Interviewer: The target is a gammaproteobacterial peptidase S24/S26A/S26B/S26C domain-containing protein: MSPISLQVLGDSMAPEFPDGCVVVSEPAGAVHDGCYVIADYKGETILRQLRLTAGEWYLEPLNSKYPHLKIDGPENIRGIVIQRAGRRRADRRSYL

The starting design is a 63-residue minibinder: MSLTEKLKELFKDNLKEAKEYEKETGKPVKMGVAVEDLDEETRKKVKELIEKLKKDPDSVFEE

This is the structural model for those sequences.
Amino acid sequence: MSPISLQVLGDSMAPEFPDGCVVVSEPAGAVHDGCYVIADYKGETILRQLRLTAGEWYLEPLNSKYPHLKIDGPENIRGIVIQRAGRRRADRRSYL
Amino acid sequence: MSLTEKLKELFKDNLKEAKEYEKETGKPVKMGVAVEDLDEETRKKVKELIEKLKKDPDSVFEE
Repeated sequence: MSPISLQVLGDSMAPEFPDGCVVVSEPAGAVHDGCYVIADYKGETILRQLRLTAGEWYLEPLNSKYPHLKIDGPENIRGIVIQRAGRRRADRRSYL
Repeated sequence: MSLTEKLKELFKDNLKEAKEYEKETGKPVKMGVAVEDLDEETRKKVKELIEKLKKDPDSVFEE
């Protein structure tokens, strides 16, 4: 499966993933609690933090203005975010 | 800045990052958009614009 480089529109993951940032995701082979994911939810492709609690799956925003979203399992997840690009090389962040 | 102009500017950034990741890893990289809180019509227009730009990336640099 191919990596996907995505432009992010919206501030649901601010401040770590601000509106207008670019992320790179890899196909989700194995996910873990706390990883950042690209997910399909109600017809939208969104960036969220995955929470795995007591066998339940949540898509959580970092911006407290947004709701926590319950999902049924991994079928919503399209990829794990492994990198956030920055305007300058020093602003690049790696995850995992 | 209009939404269309914003999408084109971010597409330039996204294209740059996709190409850099492709060079670093040797994997072909697809491009996409993560977007929420748009009405259905606007979301469709966003997706359509991004798909058109992916088919003709040089068009983002029109004179």

Where do they meet?

Designer: The binder's strand pairs with the target's strand from Ser5 to Leu9, while its first helix covers target Pro3, Val22 and Val24. Structures and binding outcomes here are all computed, not measured. Edited residues are always the binder's, and the partners they touch are the target's.

Interviewer: The starting design is our reference. Round one is Leu10Ala + Tyr21Phe + Val33Ala. Leu10 touches Gln7, Leu9 and Gly20; Tyr21 lies on Pro3, Val24 and Ile82 and hydrogen-bonds to Glu26; Val33 meets Gln7 and Leu9. What happens to the complex's strength?

Designer: Nothing notable is predicted, so the reference stays. Both alanines lose packing, while Phe21 keeps the hydrophobic partners and adds Gln83. The ring may matter more than its hydroxyl.

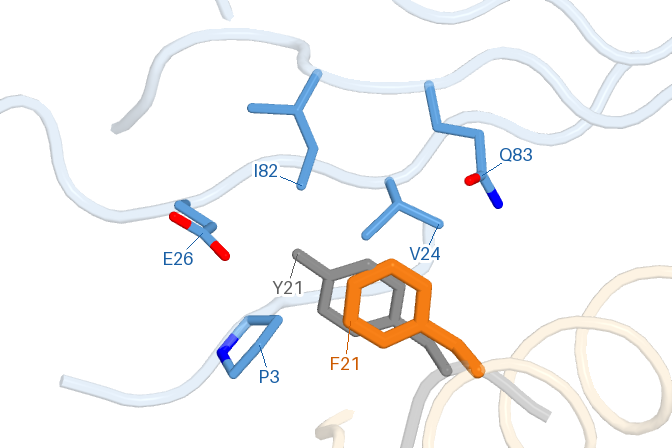
Tyr21Phe beside target Pro3, Val24, Glu26 and Ile82, with the old side chain gray, the new one orange and target residues blue. Throughout, dashed lines are the polar contacts of just the one model drawn; the text goes by what most predictions agree on, which may be fewer bonds.

Interviewer: Round two is Leu10Val + Asp13Leu + Gly32Glu. Leu10 packs as before, Asp13 grazes Val22, and Gly32 makes backbone bonds to Ser5 and Gln7. What is the expected effect?

Designer: Enhanced binding is expected, and this becomes the reference. Val10 keeps Gln7 and Gly20, Leu13 covers Val22 and Gly86, and Glu32 adds packing on Ile4. Leucine plausibly suits that nonpolar patch, and replacing glycine may steady the strand, but the credit is shared.

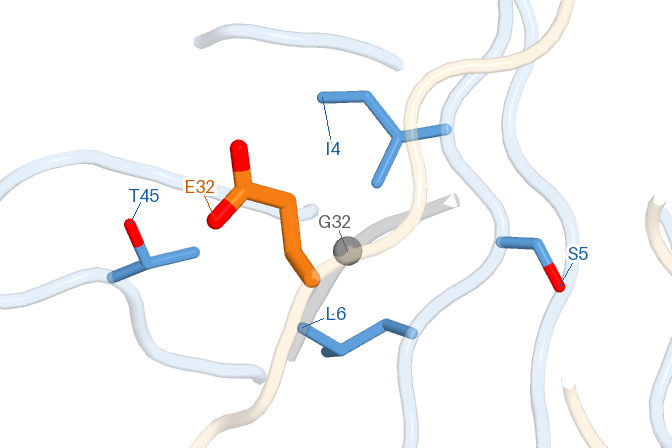
Gly32Glu with target Ile4, Ser5, Leu6 and Thr45.

Interviewer: Next is Tyr21Lys + Ala34Thr + Asp37Leu. Tyr21 holds its patch, Ala34 rests on Leu6 while pairing with Gln7 and Leu9, and Asp37 hydrogen-bonds to Tyr66. Harmful or helpful?

Designer: Very harmful, the predictions say. Lys21 forms a salt bridge with Glu26 but loses Ile82, Thr34 reaches Val8 and Thr45, and Leu37 trades Tyr66 for Gly10. A charge may be poor compensation for the ring.

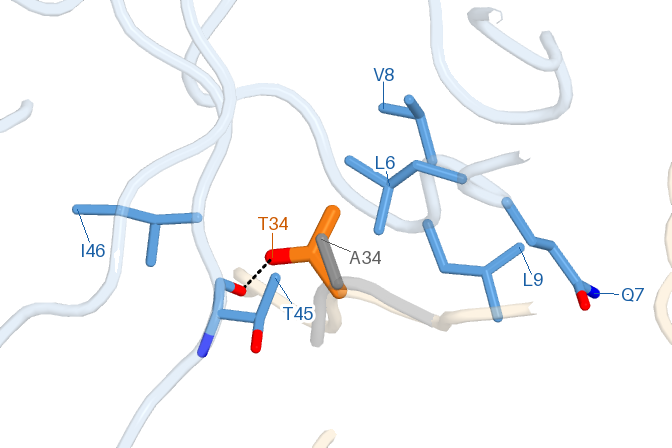
Ala34Thr among target Leu6, Val8, Thr45 and Ile46.

Interviewer: In Met31Ile + Leu38Tyr + Arg43Gln, the old residues only brush Ser5, Leu9 and Glu44, respectively. How does it fare against the reference?

Designer: Far worse in the models. Tyr38 now packs against Leu9, and the other two remain marginal. The contacts don't explain the drop.

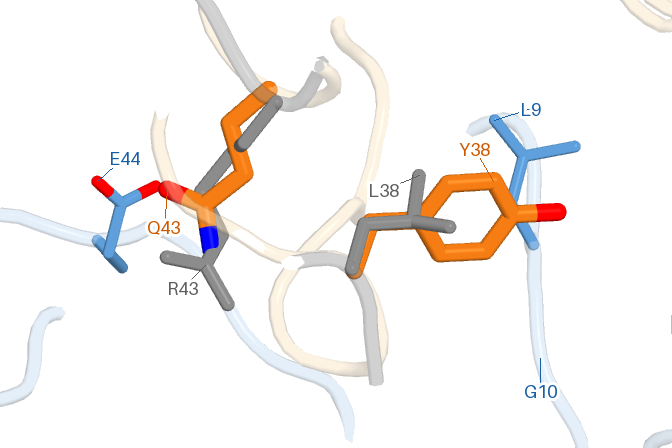
Leu38Tyr and Arg43Gln near target Leu9, Gly10 and Glu44.

Interviewer: Take Leu13Phe + Tyr21His + Glu36Thr. Leu13 covers Val22 and Gly86, Tyr21 reaches Ile82, and Glu36 bonds to Leu9, Ser12 and Arg48. Is this a poorer binder?

Designer: Yes, much poorer by prediction. Phe13 adds Ala85 and Arg87, but His21 loses Ile82, and Thr36 gives up those bonds to lie against Glu44 and Ile46. Losing the Arg48 salt bridge is one likely cost.

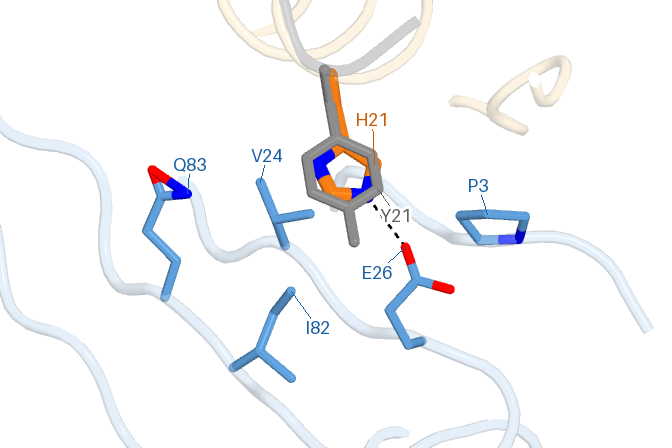
Tyr21His with target Pro3, Val24, Glu26 and Ile82.

Interviewer: What does Phe11His + Leu13Phe + Val33Ile do to the complex? Phe11 skims Gln7, Leu13 sits on Val22 and Gly86, and Val33 rests on Gln7.

Designer: It is predicted to weaken it greatly. His11 stays peripheral, Phe13 shifts toward Cys21 and Ala85, and Ile33 adds Leu9. Binder Lys6 loses its salt bridge to target Asp19. Both Phe13 variants fall, so the ring may be too bulky there.

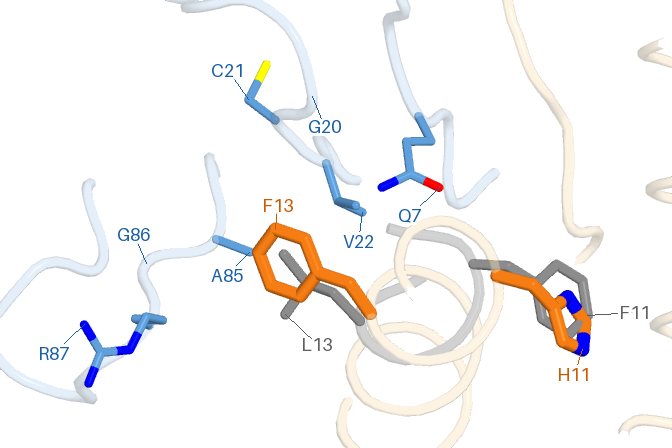
Leu13Phe and Phe11His near target Gln7, Cys21, Val22 and Ala85.

Interviewer: Now Glu17Asp + Glu32Tyr + Ala34Phe. Glu17 touches Val22 and Ala85 and pairs with Arg92, Glu32 lies on Ile4, and Ala34 on Leu6. What should we expect?

Designer: Sharply diminished binding is expected. The shorter Asp17 keeps only Val22. Tyr32 adds Thr45, and Phe34 adds Ile46 and Leu47, yet binder Asn14 loses backbone bonds with target Ser5. The rings may nudge the binder out of position.

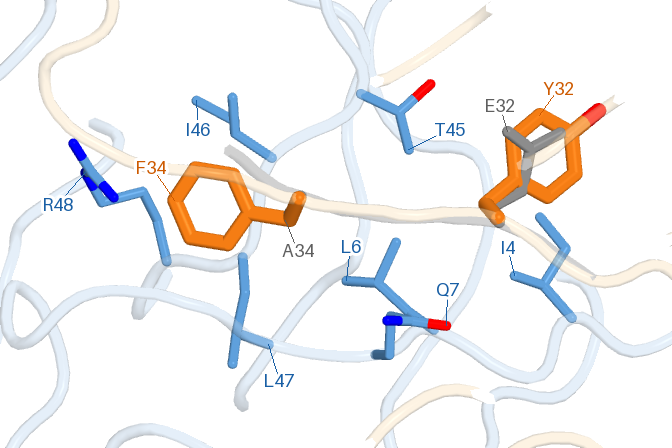
Ala34Phe and Glu32Tyr with target Ile4, Leu6, Thr45, Ile46 and Leu47.

Interviewer: Is Val29Glu + Lys30His + Glu32Gln harmful or helpful? Val29 packs against Pro3, Ile4 and Ser5, and the other two pair with that stretch of backbone.

Designer: Severely harmful, by prediction. The modelled placement is too uncertain to read new contacts. Putting a charge at Val29's largely nonpolar contact is a possible cause.

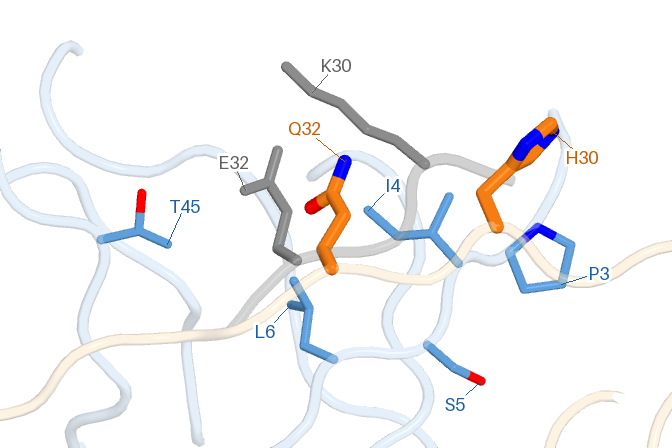
Glu32Gln and Lys30His near target Pro3, Ile4 and Ser5.

Interviewer: Then comes Phe11Leu + Lys16Gly + Lys27Leu. Phe11 grazes Gln7, Lys16 sits near the like-charged Arg92, and Lys27 touches Pro3 and pairs with Glu26. How does it compare?

Designer: It fares far worse in the models. Leu11 stays marginal, Gly16 has no stable partner, and Leu27 keeps only Pro3. The lost salt bridge and a helix-loosening glycine could outweigh any relief from repulsion.

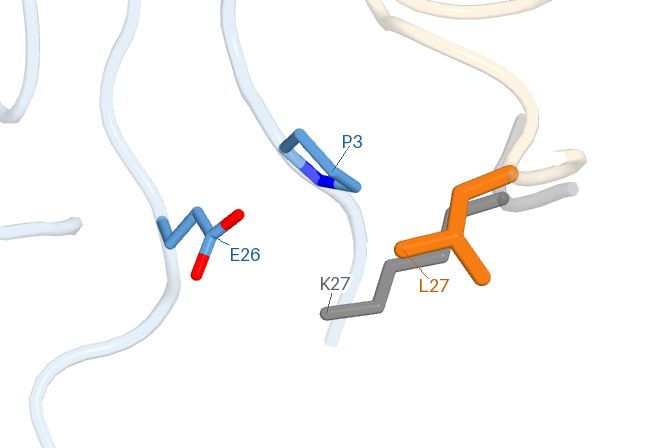
Lys27Leu beside target Pro3 and Glu26.

Interviewer: Consider Glu32Lys + Glu36Asp + Asp37Ala. Glu32 touches Ile4, Glu36 bonds to Leu9, Ser12 and Arg48, and Asp37 bonds to Tyr66. Is this a poorer binder?

Designer: Yes, it is predicted to be poorer. Lys32 adds Thr45, and Ala37 touches Gly10 and Tyr66 without the hydrogen bond. Asp36 keeps Arg48 but loses Leu9 and Ser12, which may loosen this end of the strand.

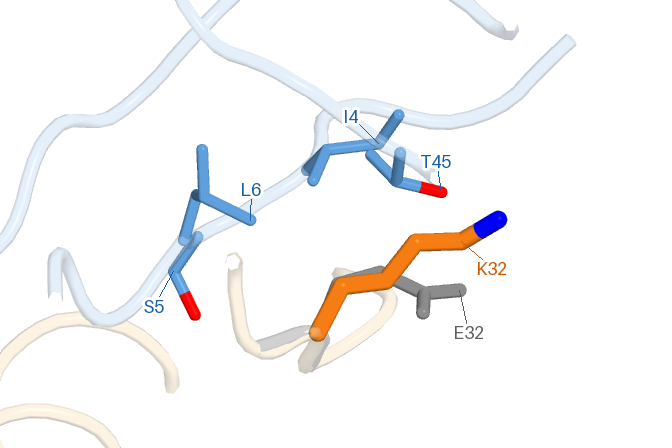
Glu32Lys with target Ile4, Ser5, Leu6 and Thr45.

Interviewer: In Leu13Met + Glu20His + Glu32Val, Leu13 covers Val22 and Gly86, Glu20 pairs with Arg92, and Glu32 meets Ile4. What happens to the complex?

Designer: It weakens, according to the prediction. Met13 adds Cys21 and Val32 adds Leu6 and Thr45, but His20 has no lasting contact. The extra packing may not repay the lost salt bridge.

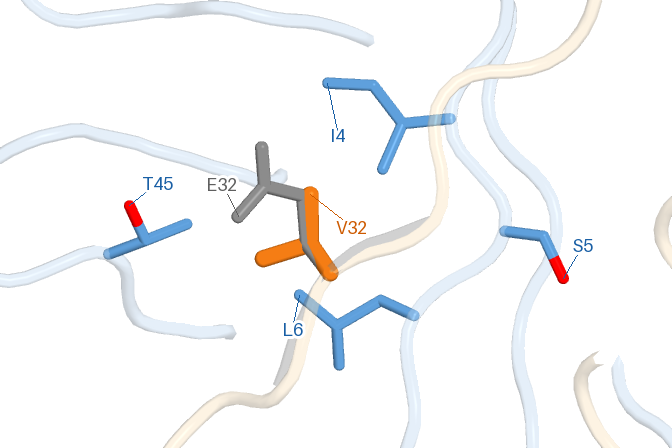
Glu32Val against target Ile4, Leu6 and Thr45.

Interviewer: Next is Lys30Glu + Glu36Asp + Asp37Gly. Lys30 pairs with the backbone of Pro3 and Ser5, Glu36 holds Leu9, Ser12 and Arg48, and Asp37 bonds to Tyr66 near the like-charged Asp11. What is the expected effect?

Designer: Binding is expected to improve, and this becomes the reference. Glu30 adds Ser2. Asp36 keeps all those bonds, adds one to Ser12's backbone, and packs against Gly10, Ser12 and Tyr66. Gly37 has no steady partner, but it removes a repulsion and may let Asp36 settle as it did not beside alanine. Binder Arg43 also gains a salt bridge to target Glu44.

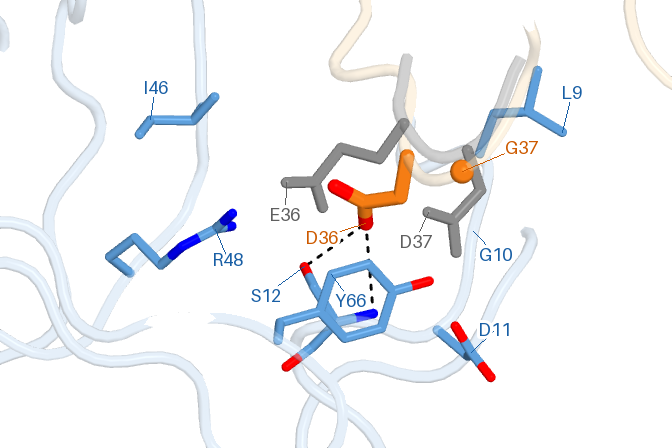
Glu36Asp and Asp37Gly with target Gly10, Asp11, Ser12, Arg48 and Tyr66.

Interviewer: Is Lys6Asn + Glu32Leu + Ala34Leu harmful or helpful? Lys6 touches Leu9 and pairs with Asp19, Glu32 lies on Ile4, and Ala34 on Leu6.

Designer: Harmful, the models suggest. Asn6 loses the salt bridge, Leu32 keeps Ile4, and Leu34 adds Val8 and Ile46. Binder Asp36 loses part of its hold on the target loop, perhaps displaced by the bulk nearby.

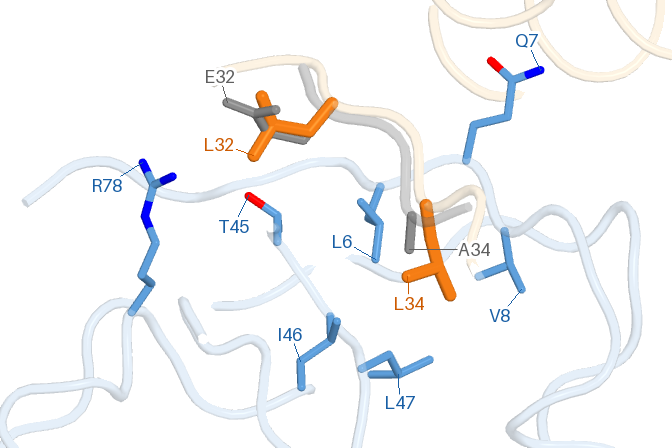
Ala34Leu and Glu32Leu near target Leu6, Val8, Thr45 and Ile46.

Interviewer: How does Val10Leu + Lys19Glu + Met31Ile fare? Val10 touches Gln7 and Gly20, Lys19 has no regular partner, and Met31 brushes Ser5.

Designer: Worse, by prediction. Their own contacts are unchanged and offer no explanation. Binder Leu3 and Lys6 come off target Leu9, so the helix may shift.

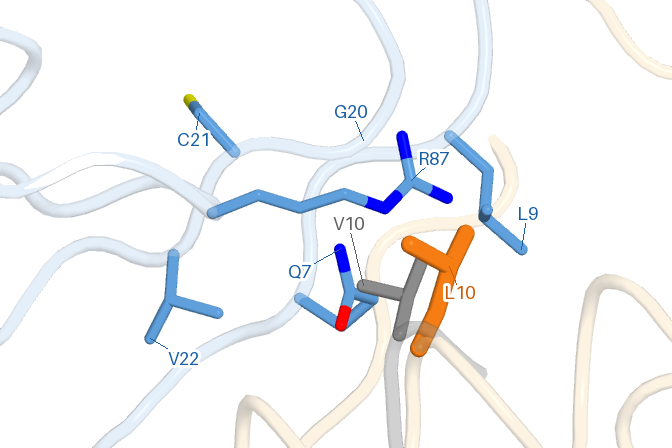
Val10Leu near target Gln7, Leu9, Gly20 and Val22.

Interviewer: Now Asn14Thr + Asp36Gln + Ile50Thr. Asn14 hydrogen-bonds to Ser5 and packs on Gln7 and Val22, Asp36 holds Ser12 and Arg48, and Ile50 skims Gln7. Is this a poorer binder?

Designer: Yes, far poorer in the models. Thr14 loses Val22 and much of the bonding to Ser5. Gln36 hydrogen-bonds to Arg48 but cannot form a salt bridge, and Thr50 stays peripheral. Weakening both polar anchors probably contributes.

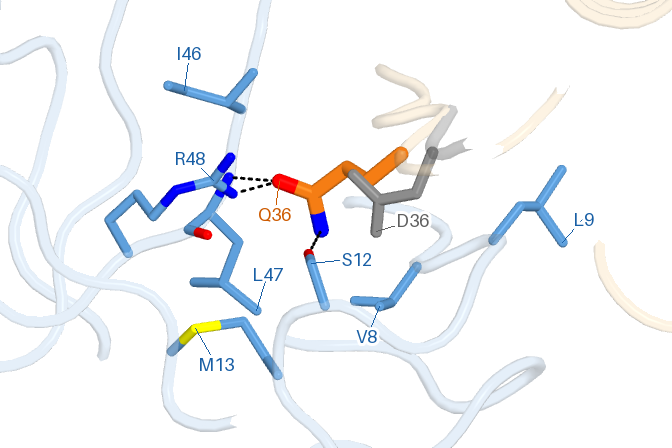
Asp36Gln with target Leu9, Ser12, Ile46, Leu47 and Arg48.

Interviewer: What does Leu3Gln + Lys27Ala + Glu32Asp do to the complex? Leu3 rests on Leu9, Lys27 meets Pro3 and Glu26, and Glu32 touches Ile4.

Designer: It is predicted to weaken it. Gln3 leaves Leu9, and Ala27 keeps only Pro3. Asp32 trades Ile4 for Leu6 and a salt bridge to Arg78, apparently too little to compensate.

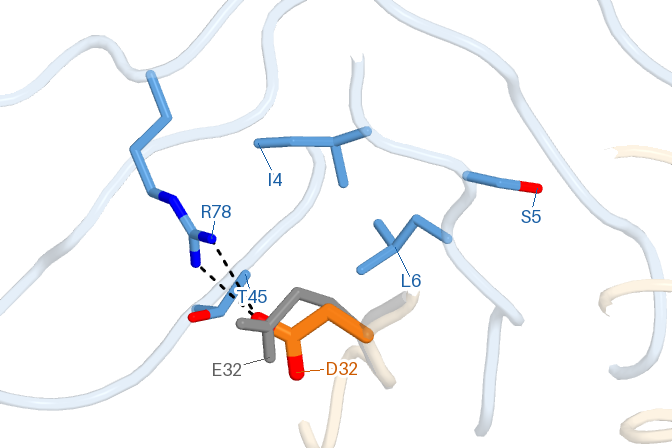
Glu32Asp with target Ile4, Leu6 and Arg78.

Interviewer: Take Asn14Glu + Glu30Lys + Arg43Lys. Asn14 bonds to Ser5's side chain and backbone, Glu30 touches Ser2, and Arg43 pairs with Glu44. What do you expect?

Designer: Greatly diminished binding is expected. Glu14 bonds to the side chains of Ser5 and Gln7 but loses the backbone bonds, plausibly because a carboxylate cannot donate as an amide does. Lys30 sits near the like-charged Arg78, while Lys43 keeps its salt bridge.

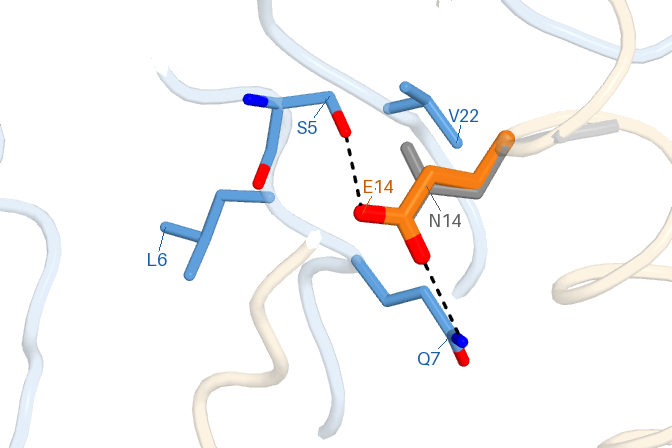
Asn14Glu with target Ser5, Gln7 and Val22.

Interviewer: Is Lys27Glu + Ala34Leu + Val35Leu harmful or helpful? Lys27 pairs with Glu26, Ala34 makes backbone bonds to Gln7 and Leu9, and Val35 packs on Leu9.

Designer: Harmful, as predicted, so the reference stands. Glu27 faces a like charge at Glu26. Leu34 adds Val8, Ile46 and Leu47 but loses the backbone bond to Leu9, which Leu35 hardly reaches. Bulk here may pry the strands apart.

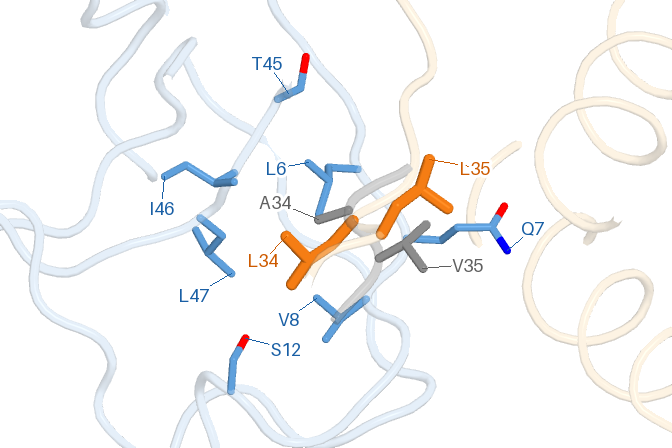
Ala34Leu and Val35Leu near target Leu6, Val8, Ile46 and Leu47.

Interviewer: Which design is best overall?

Designer: The one from round twelve, carrying Leu10Val + Asp13Leu + Lys30Glu + Gly32Glu + Glu36Asp + Asp37Gly. It is predicted to bind far better than the start, with a confidently modelled interface: MSLTEKLKEVFKLNLKEAKEYEKETGKPVEMEVAVDGLDEETRKKVKELIEKLKKDPDSVFEE

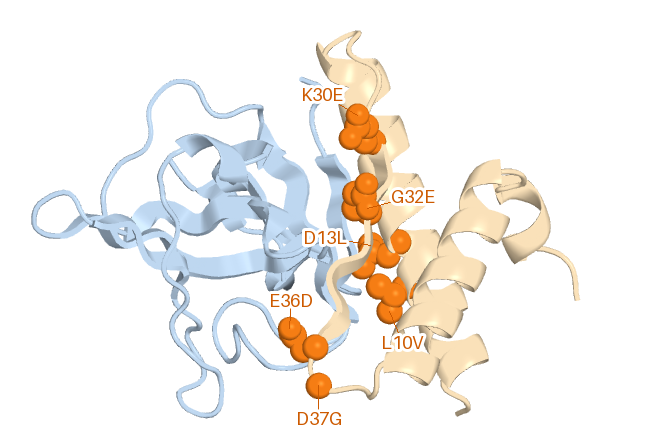
The whole final complex, with the target pale blue, the binder pale orange and side chains that differ from the start as orange spheres.

Interviewer: What does this target want from a binder?

Designer: The edits all come in groups, so individual preferences are inferences. The predictions favor an unbroken strand pairing through binder positions 30, 32, 34 and 36, with glutamates at 30 and 32, a small alanine at 34, and Asp36 beside Gly37 to engage target Ser12 and Arg48.

Along the helix and following loop, they favor Leu13 over target Val22, Asn14's amide at target Ser5, a tyrosine or phenylalanine at 21 reaching target Ile82, and a nonpolar Val29. They also favor keeping binder Lys6, Glu17 and Lys27 opposite target Asp19, Arg92 and Glu26.

They disfavor enlarging position 34, a ring at 13, removing the acid at 36, and giving up backbone hydrogen bonds for extra side-chain packing.